# Minibinder variants against a DUF59 domain-containing protein

The target is an archaeal DUF59 domain-containing protein.

Target sequence: MKPKKVLAVKRRLTRLIGTWKDPHTEQSLSETSQIQGLEVTETGKVNIAVVPERPHCPCCLFDLRDLRLKITQIKGVTSVEMIVTGVPAAERWTRVLNPQ

Starting binder sequence: SKEEEALVEKIAKSAELAKKLFFAQIKRMEKAGLLSKKQRKRLERKAKEIIREAEEHGNYELVKEAIRIVFASGMTPAAFRALQ

Predicted starting complex, target first:
């Protein structure tokens, strides 16, 4: 994928993040510190690292699943890996969010 | 424990039990001041959607993890049984 197309994917992703409402605060994700890392590769793979706002609320897990699905729908995205950190059982969250 | 995981499986595969558990936790959070009424209703709708999708696809791993999250939050299996 050419650098111009990678930049277009990054713009679409930034817009999604900037309009995605947190289920608890109703602020956009860009207004919270939940996003810890974000990368788009030249193959269209998105790597995103997140810390859930409330580790004891199942709705944070549901919201992250929906976010991942929306990222997969962005033009030029070929795959998504969402890594959860900063919560108990983060490895299980990561496993259930990234199905094979 | 084996007993808790068997219960997690049972609840995950029952739309009615899963809904009761998630709604109970969401109402608990609202009562504790952690959610507004508007946020509670939105999250209840989301929970129902997730349960429906698990049934449609026959994949309960996300629902099972959500149940484990609820049990870890202090809504124990015993407390949930008492609500029924």
């Amino acid at each position: 994928m050419k650098p111009k197309k990678v930049l277009a994917v990054k713009r679409r992703l930034t817009r999604l993040i900037g309009t995605w409402k947190d289920p608890h605060t109703e602020q956009s994700l860009s207004e919270t510190s939940q996003i810890q890392g974000l990368e788009v590769t030249e193959t269209g793979k998105v790597n995103i690292a997140v810390v859930p706002e409330r580790p004891h609320c199942p709705c944070c897990l549901f919201d992250l699943r929906d976010l991942r699905l929306k990222i997969t729908q962005i033009k030029g995205v070929t795959s998504v890996e969402m890594i959860v950190t900063g919560v108990p059982a983060a490895e299980r969250w990561t496993r259930v969010l990234n199905p094979q | 424990s084996k007993e808790e995981e068997a219960l997690v499986e049972k609840i995950a595969k029952s739309a009615e039990l899963a809904k009761k558990l998630f709604f109970a936790q969401i109402k608990r959070m609202e009562k504790a001041g952690l959610l507004s009424k508007k946020q509670r209703k939105r999250l209840e709708r989301k929970a129902k959607e997730i349960i429906r999708e698990a049934e449609e696809h026959g994949n309960y791993e996300l629902v099972k993890e959500a149940i484990r999250i609820v049990f870890a939050s202090g809504m124990t299996p015993a407390a949930f049984r008492a609500l029924q």

All structures and binding effects described here are inferred by computation, not observed in experiments.

## 1. E65->D

In the prediction, the E65->D variant looks like a worse binder than the starting sequence. Binder E65, on helix 4, forms a salt bridge with target R92 and lies against target L61 and V96. Aspartate keeps only the V96 contact. It has the same charge but is one carbon shorter, which suggests that reach matters here.

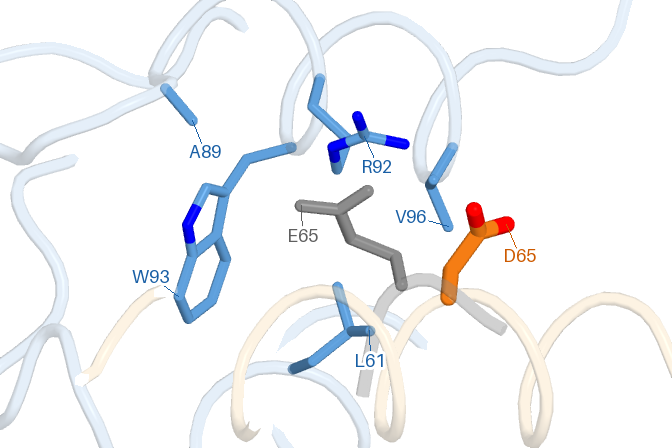
E65->D, with the old side chain in gray, the new one in orange, and target residues including L61, R92 and V96 in blue. Dashes in these pictures mark polar contacts in a single prediction; a bond that most other predictions lack is treated as absent in the text.

## 2. F22->Y + E65->D

F22->Y + E65->D is predicted to make the design bind far worse. Binder D65 again loses the salt bridge, while Y22, on helix 2, touches target P58 as well as F62. The drop exceeds that of E65->D alone, so tyrosine seems to add a cost, perhaps by bringing a hydroxyl onto a nonpolar patch.

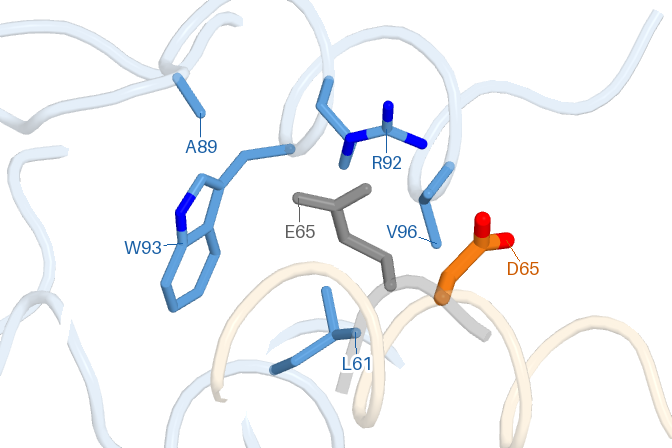
E65->D beside target L61, R92, W93 and V96.

## 3. I50->V

I50->V probably improves binding, according to the model, and joins the parent sequence. Both side chains reach from binder helix 3 to target F62, but with valine present, binder L62 also meets that ring. Removing one carbon may let the neighboring side chains settle around it more closely.

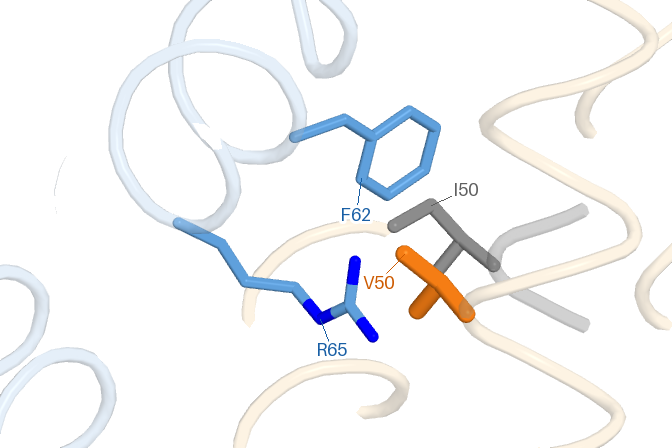
I50->V next to target F62 and R65.

## 4. S36->N + K46->E

The S36->N + K46->E variant's predicted affinity decreases. Binder loop position 36 makes no lasting target contact before or after. On helix 3, binder K46 forms salt bridges with target D63 and D66, and glutamate puts a negative charge beside both. Repulsion is the likely cause, though the mutations are not tested separately.

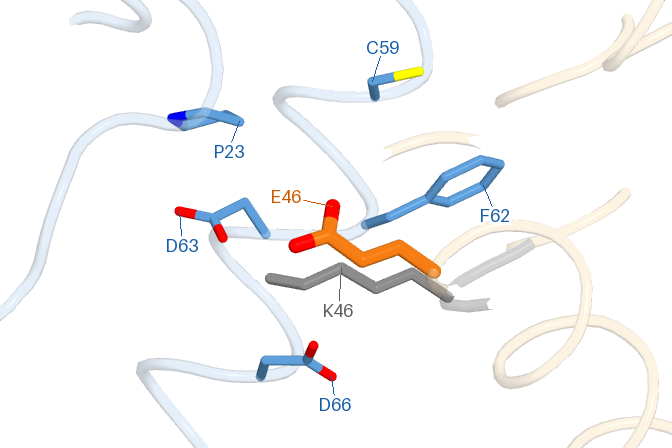
K46->E near target F62, D63 and D66.

## 5. A47->W + R68->D

Were the binder to take on A47->W + R68->D, the expected result would be a large loss of binding. Binder D68 replaces a like-charge pairing with a salt bridge to target R92, which looks favorable. Binder W47 keeps alanine's contact with target F62 and adds P58, but binder F22 loses target F62, and binder L35 loses target H24. Crowding by tryptophan may outweigh the new salt bridge.

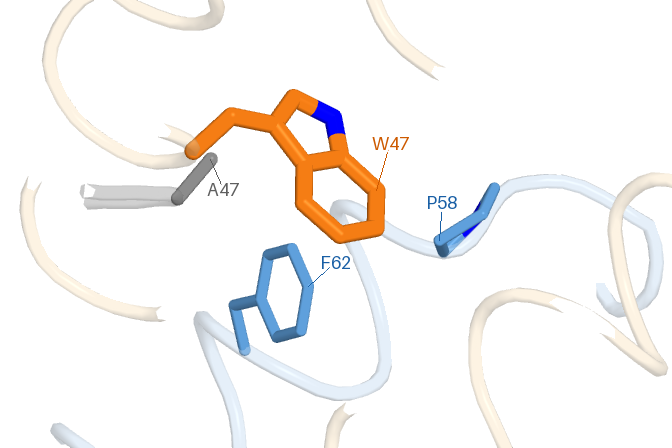
A47->W with target P58 and F62.

## 6. L43->P + E53->D

As modelled, L43->P + E53->D looks like a weaker binder than the parent sequence. Binder L43 rests on target P23 and C59, whereas proline reaches only C59, and binder L35 parts from target H24. Binder D53 preserves the salt bridge to target R65. Proline is the likelier cause, since it lacks a backbone hydrogen-bond donor and may distort helix 3.

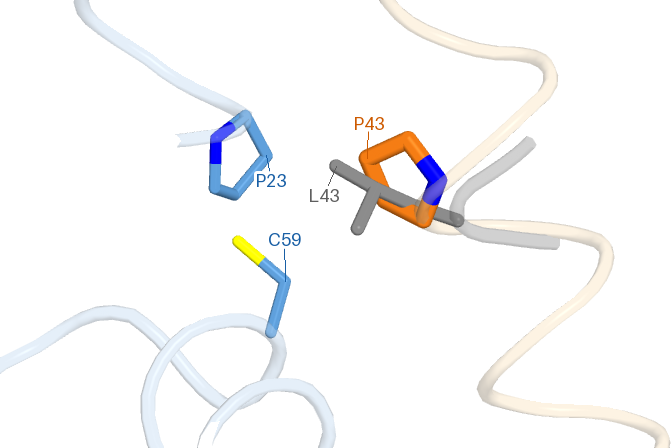
L43->P beside target P23 and C59.

## 7. K2->E + L62->Q

K2->E + L62->Q makes the design bind much worse in the model. Binder position 2, on helix 1, has no stable target contact in either form. Binder L62, on helix 4, sits among target L61, F62, R65 and V96, and glutamine retains all but F62. A polar amide probably suits this largely hydrophobic site poorly.

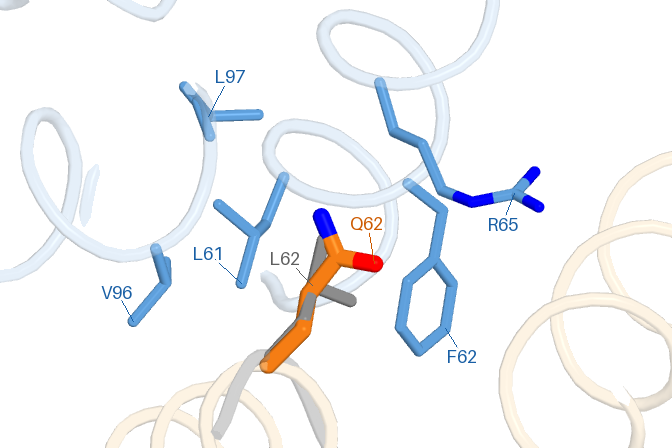
L62->Q among target L61, F62, R65 and V96.

## 8. L62->W

L62->W is predicted to impair binding severely. Binder W62 keeps leucine's contacts with target L61, R65 and V96 and extends to L97, but, like glutamine, it loses target F62. Hydrophobicity alone therefore seems insufficient, and leucine's size and shape probably matter too.

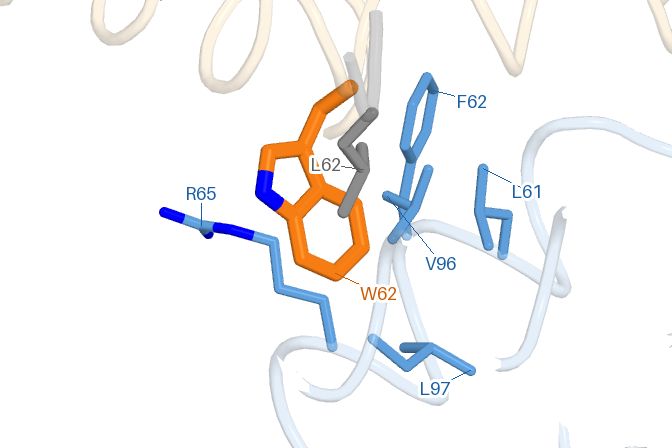
L62->W among target L61, F62, R65, V96 and L97.

## 9. E53->L + A66->W

The E53->L + A66->W variant's computed affinity falls sharply. No reliable bound arrangement emerges, so only the old contacts offer clues. Leucine cannot replace the salt bridge from binder E53 to target R65. Binder A66, on helix 4, lies directly against target F62, where tryptophan may have no room.

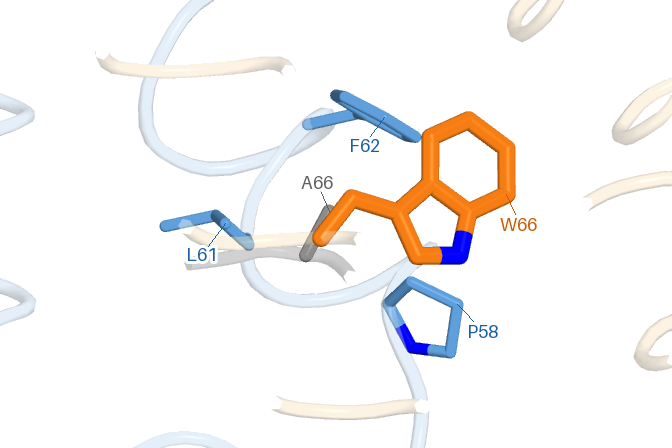
A66->W with target P58, L61 and F62.

## 10. E53->F + V70->R

Were the binder to adopt E53->F + V70->R, predicted binding would be far weaker. The model cannot place this variant with confidence. In the parent sequence, binder E53 pairs with target R65 and binder V70 touches target P58. Losing the charge pair could hurt, as could setting a long, charged arginine against a nonpolar proline ring.

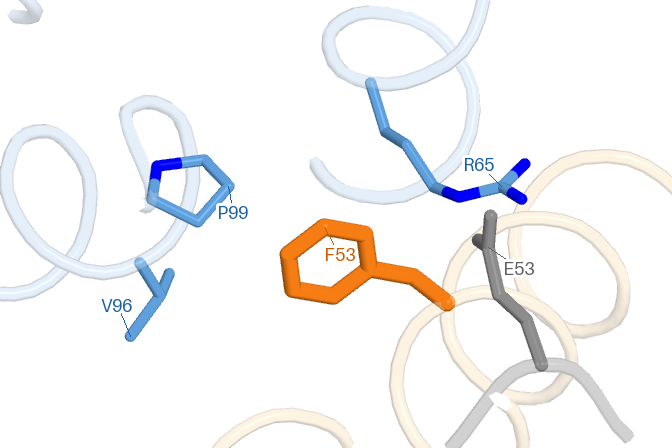
E53->F, overlaid on the parent's pose, near target R65, V96 and P99.

## 11. Q39->R + S73->G

The Q39->R + S73->G variant looks like a better binder in the prediction and becomes the parent sequence, retaining I50->V. On helix 3, binder R39 replaces glutamine's hydrogen bond to target E26 with a salt bridge and also contacts target P23. On helix 4, binder G73 only grazes target H56, which serine leans against. The gain could come from the charge pair, from extra room beside the histidine, or from both.

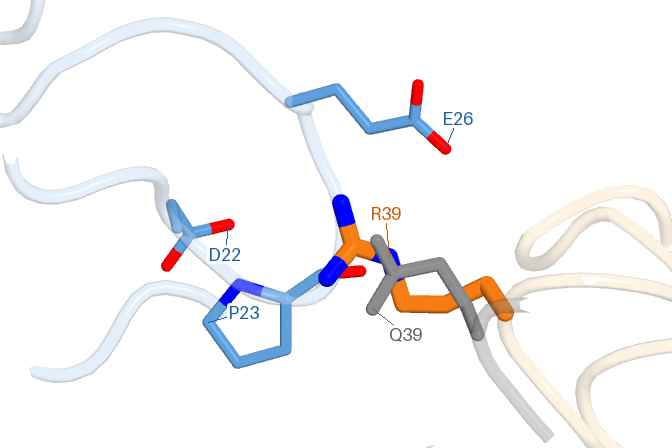
Q39->R near target D22, P23 and E26.

## 12. K46->Y + A72->H

K46->Y + A72->H is expected to make the design bind far worse. Binder K46 contacts target F62 and forms a salt bridge with target D66, while tyrosine merely brushes that area. Binder position 72 hardly reaches target H56 in either form, and binder Q25 loses its hydrogen bond to that residue's backbone. As in variant 4, removing a positive charge beside the target's aspartates is a plausible cause.

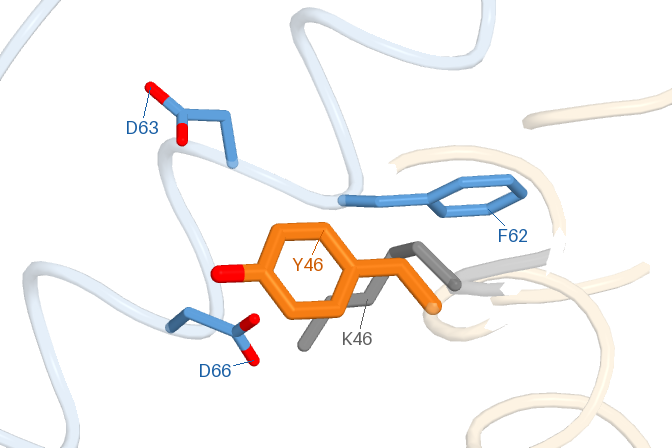
K46->Y beside target F62, D63 and D66.

## 13. E53->Q

E53->Q probably makes no difference to modelled binding and is not carried forward. Binder Q53 exchanges the salt bridge with target R65 for a hydrogen bond, and a few packing contacts shift elsewhere. A neutral polar partner appears to be enough for this arginine.

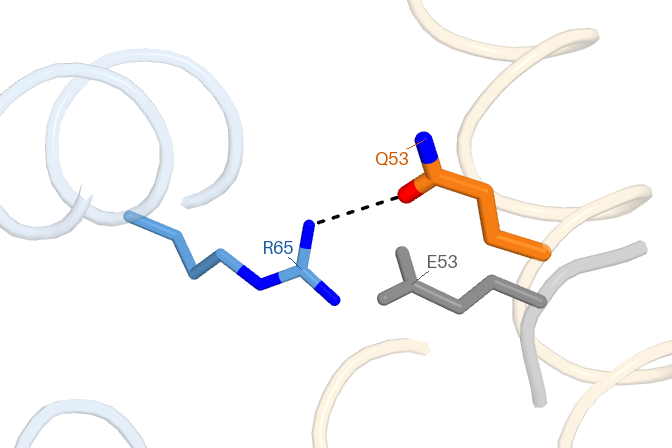
E53->Q next to target R65.

## 14. R39->Q + I69->Q

The R39->Q + I69->Q variant's predicted affinity increases, and both mutations enter the parent sequence. Binder position 39 returns to glutamine, giving up its salt bridge but still touching target P23 and E26. On helix 4, binder I69 contacts target H56, C57, L61 and W93. Glutamine trades L61 for P58 and adds hydrogen bonds to the backbone of target H56 and C57.

Isoleucine's side chain cannot make such bonds, so they plausibly explain the gain. Other contacts also move: binder K46 gains a salt bridge to target D63, and binder Q25 loses its hydrogen bond to the target H56 backbone.

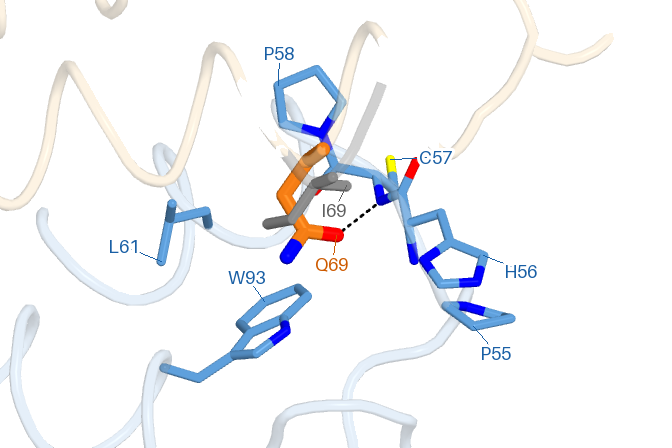
I69->Q among target H56, C57, P58, L61 and W93.

## 15. E65->R

Were the binder to take on E65->R, the computed result would be a large loss of binding. The variant's placement is uncertain, but arginine would put a positive charge where binder E65 pairs with target R92. Together with E65->D, this suggests that the site needs both glutamate's charge and its length.

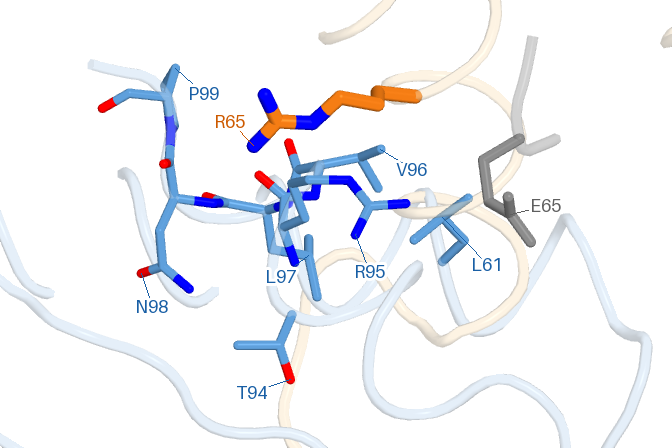
E65->R, overlaid on the parent's pose, near target L61, R95 and V96.

## 16. Q39->K + L62->M

In the model, Q39->K + L62->M looks like a much poorer binder than the parent sequence. Beforehand, binder Q39 touches target P23 and E26, and binder L62 fits beside target F62. The variant yields no dependable complex, so its contacts cannot explain the drop. The other replacements of binder L62 cast suspicion on methionine, but lysine may contribute.

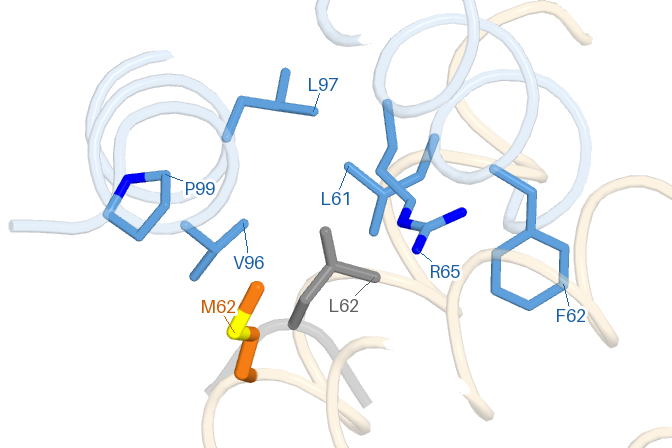
L62->M, overlaid on the parent's pose, among target L61, F62, R65 and V96.

## Final design and target preferences

The best design is variant 14, which carries I50->V + I69->Q + S73->G and is predicted to bind far better than the start, with a confidently modelled interface.

Final binder sequence: SKEEEALVEKIAKSAELAKKLFFAQIKRMEKAGLLSKKQRKRLERKAKEVIREAEEHGNYELVKEAIRQVFAGGMTPAAFRALQ

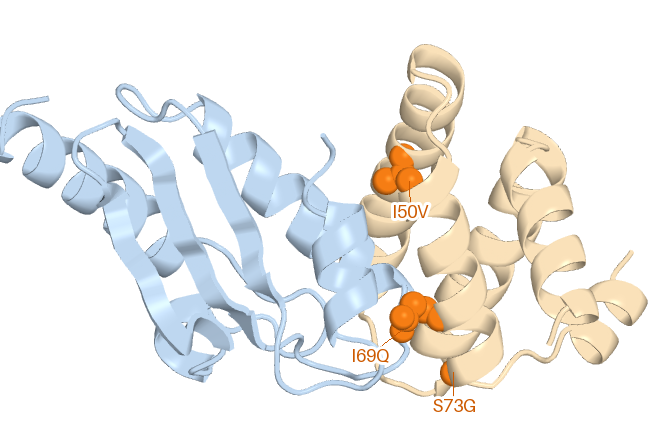
The final complex, with the target in pale blue, the binder in pale orange, and side chains that differ from the start as orange spheres.

The predictions favor a closely fitted nonpolar surface around target P58 and F62, supplied by binder F22, A47, V50, L62, A66 and V70, with binder L43 covering target P23 and C59. Valine is preferred to isoleucine at binder position 50, and leucine to glutamine or tryptophan at 62.

Around this core, they favor matched polar partners: binder K46 for target D63 and D66, binder E65 for target R92, and binder E53 or Q53 for target R65. Beside the target's H56 and C57 loop, binder Q69 and G73 are favored together, with glutamine bonding to the backbone.

The predictions argue against shortening binder E65 or reversing its charge. Paired mutations also suggest, less firmly, avoiding tyrosine at binder position 22, proline at 43, loss of the positive charge at 46, bulky rings at 47 or 66, and arginine at 70.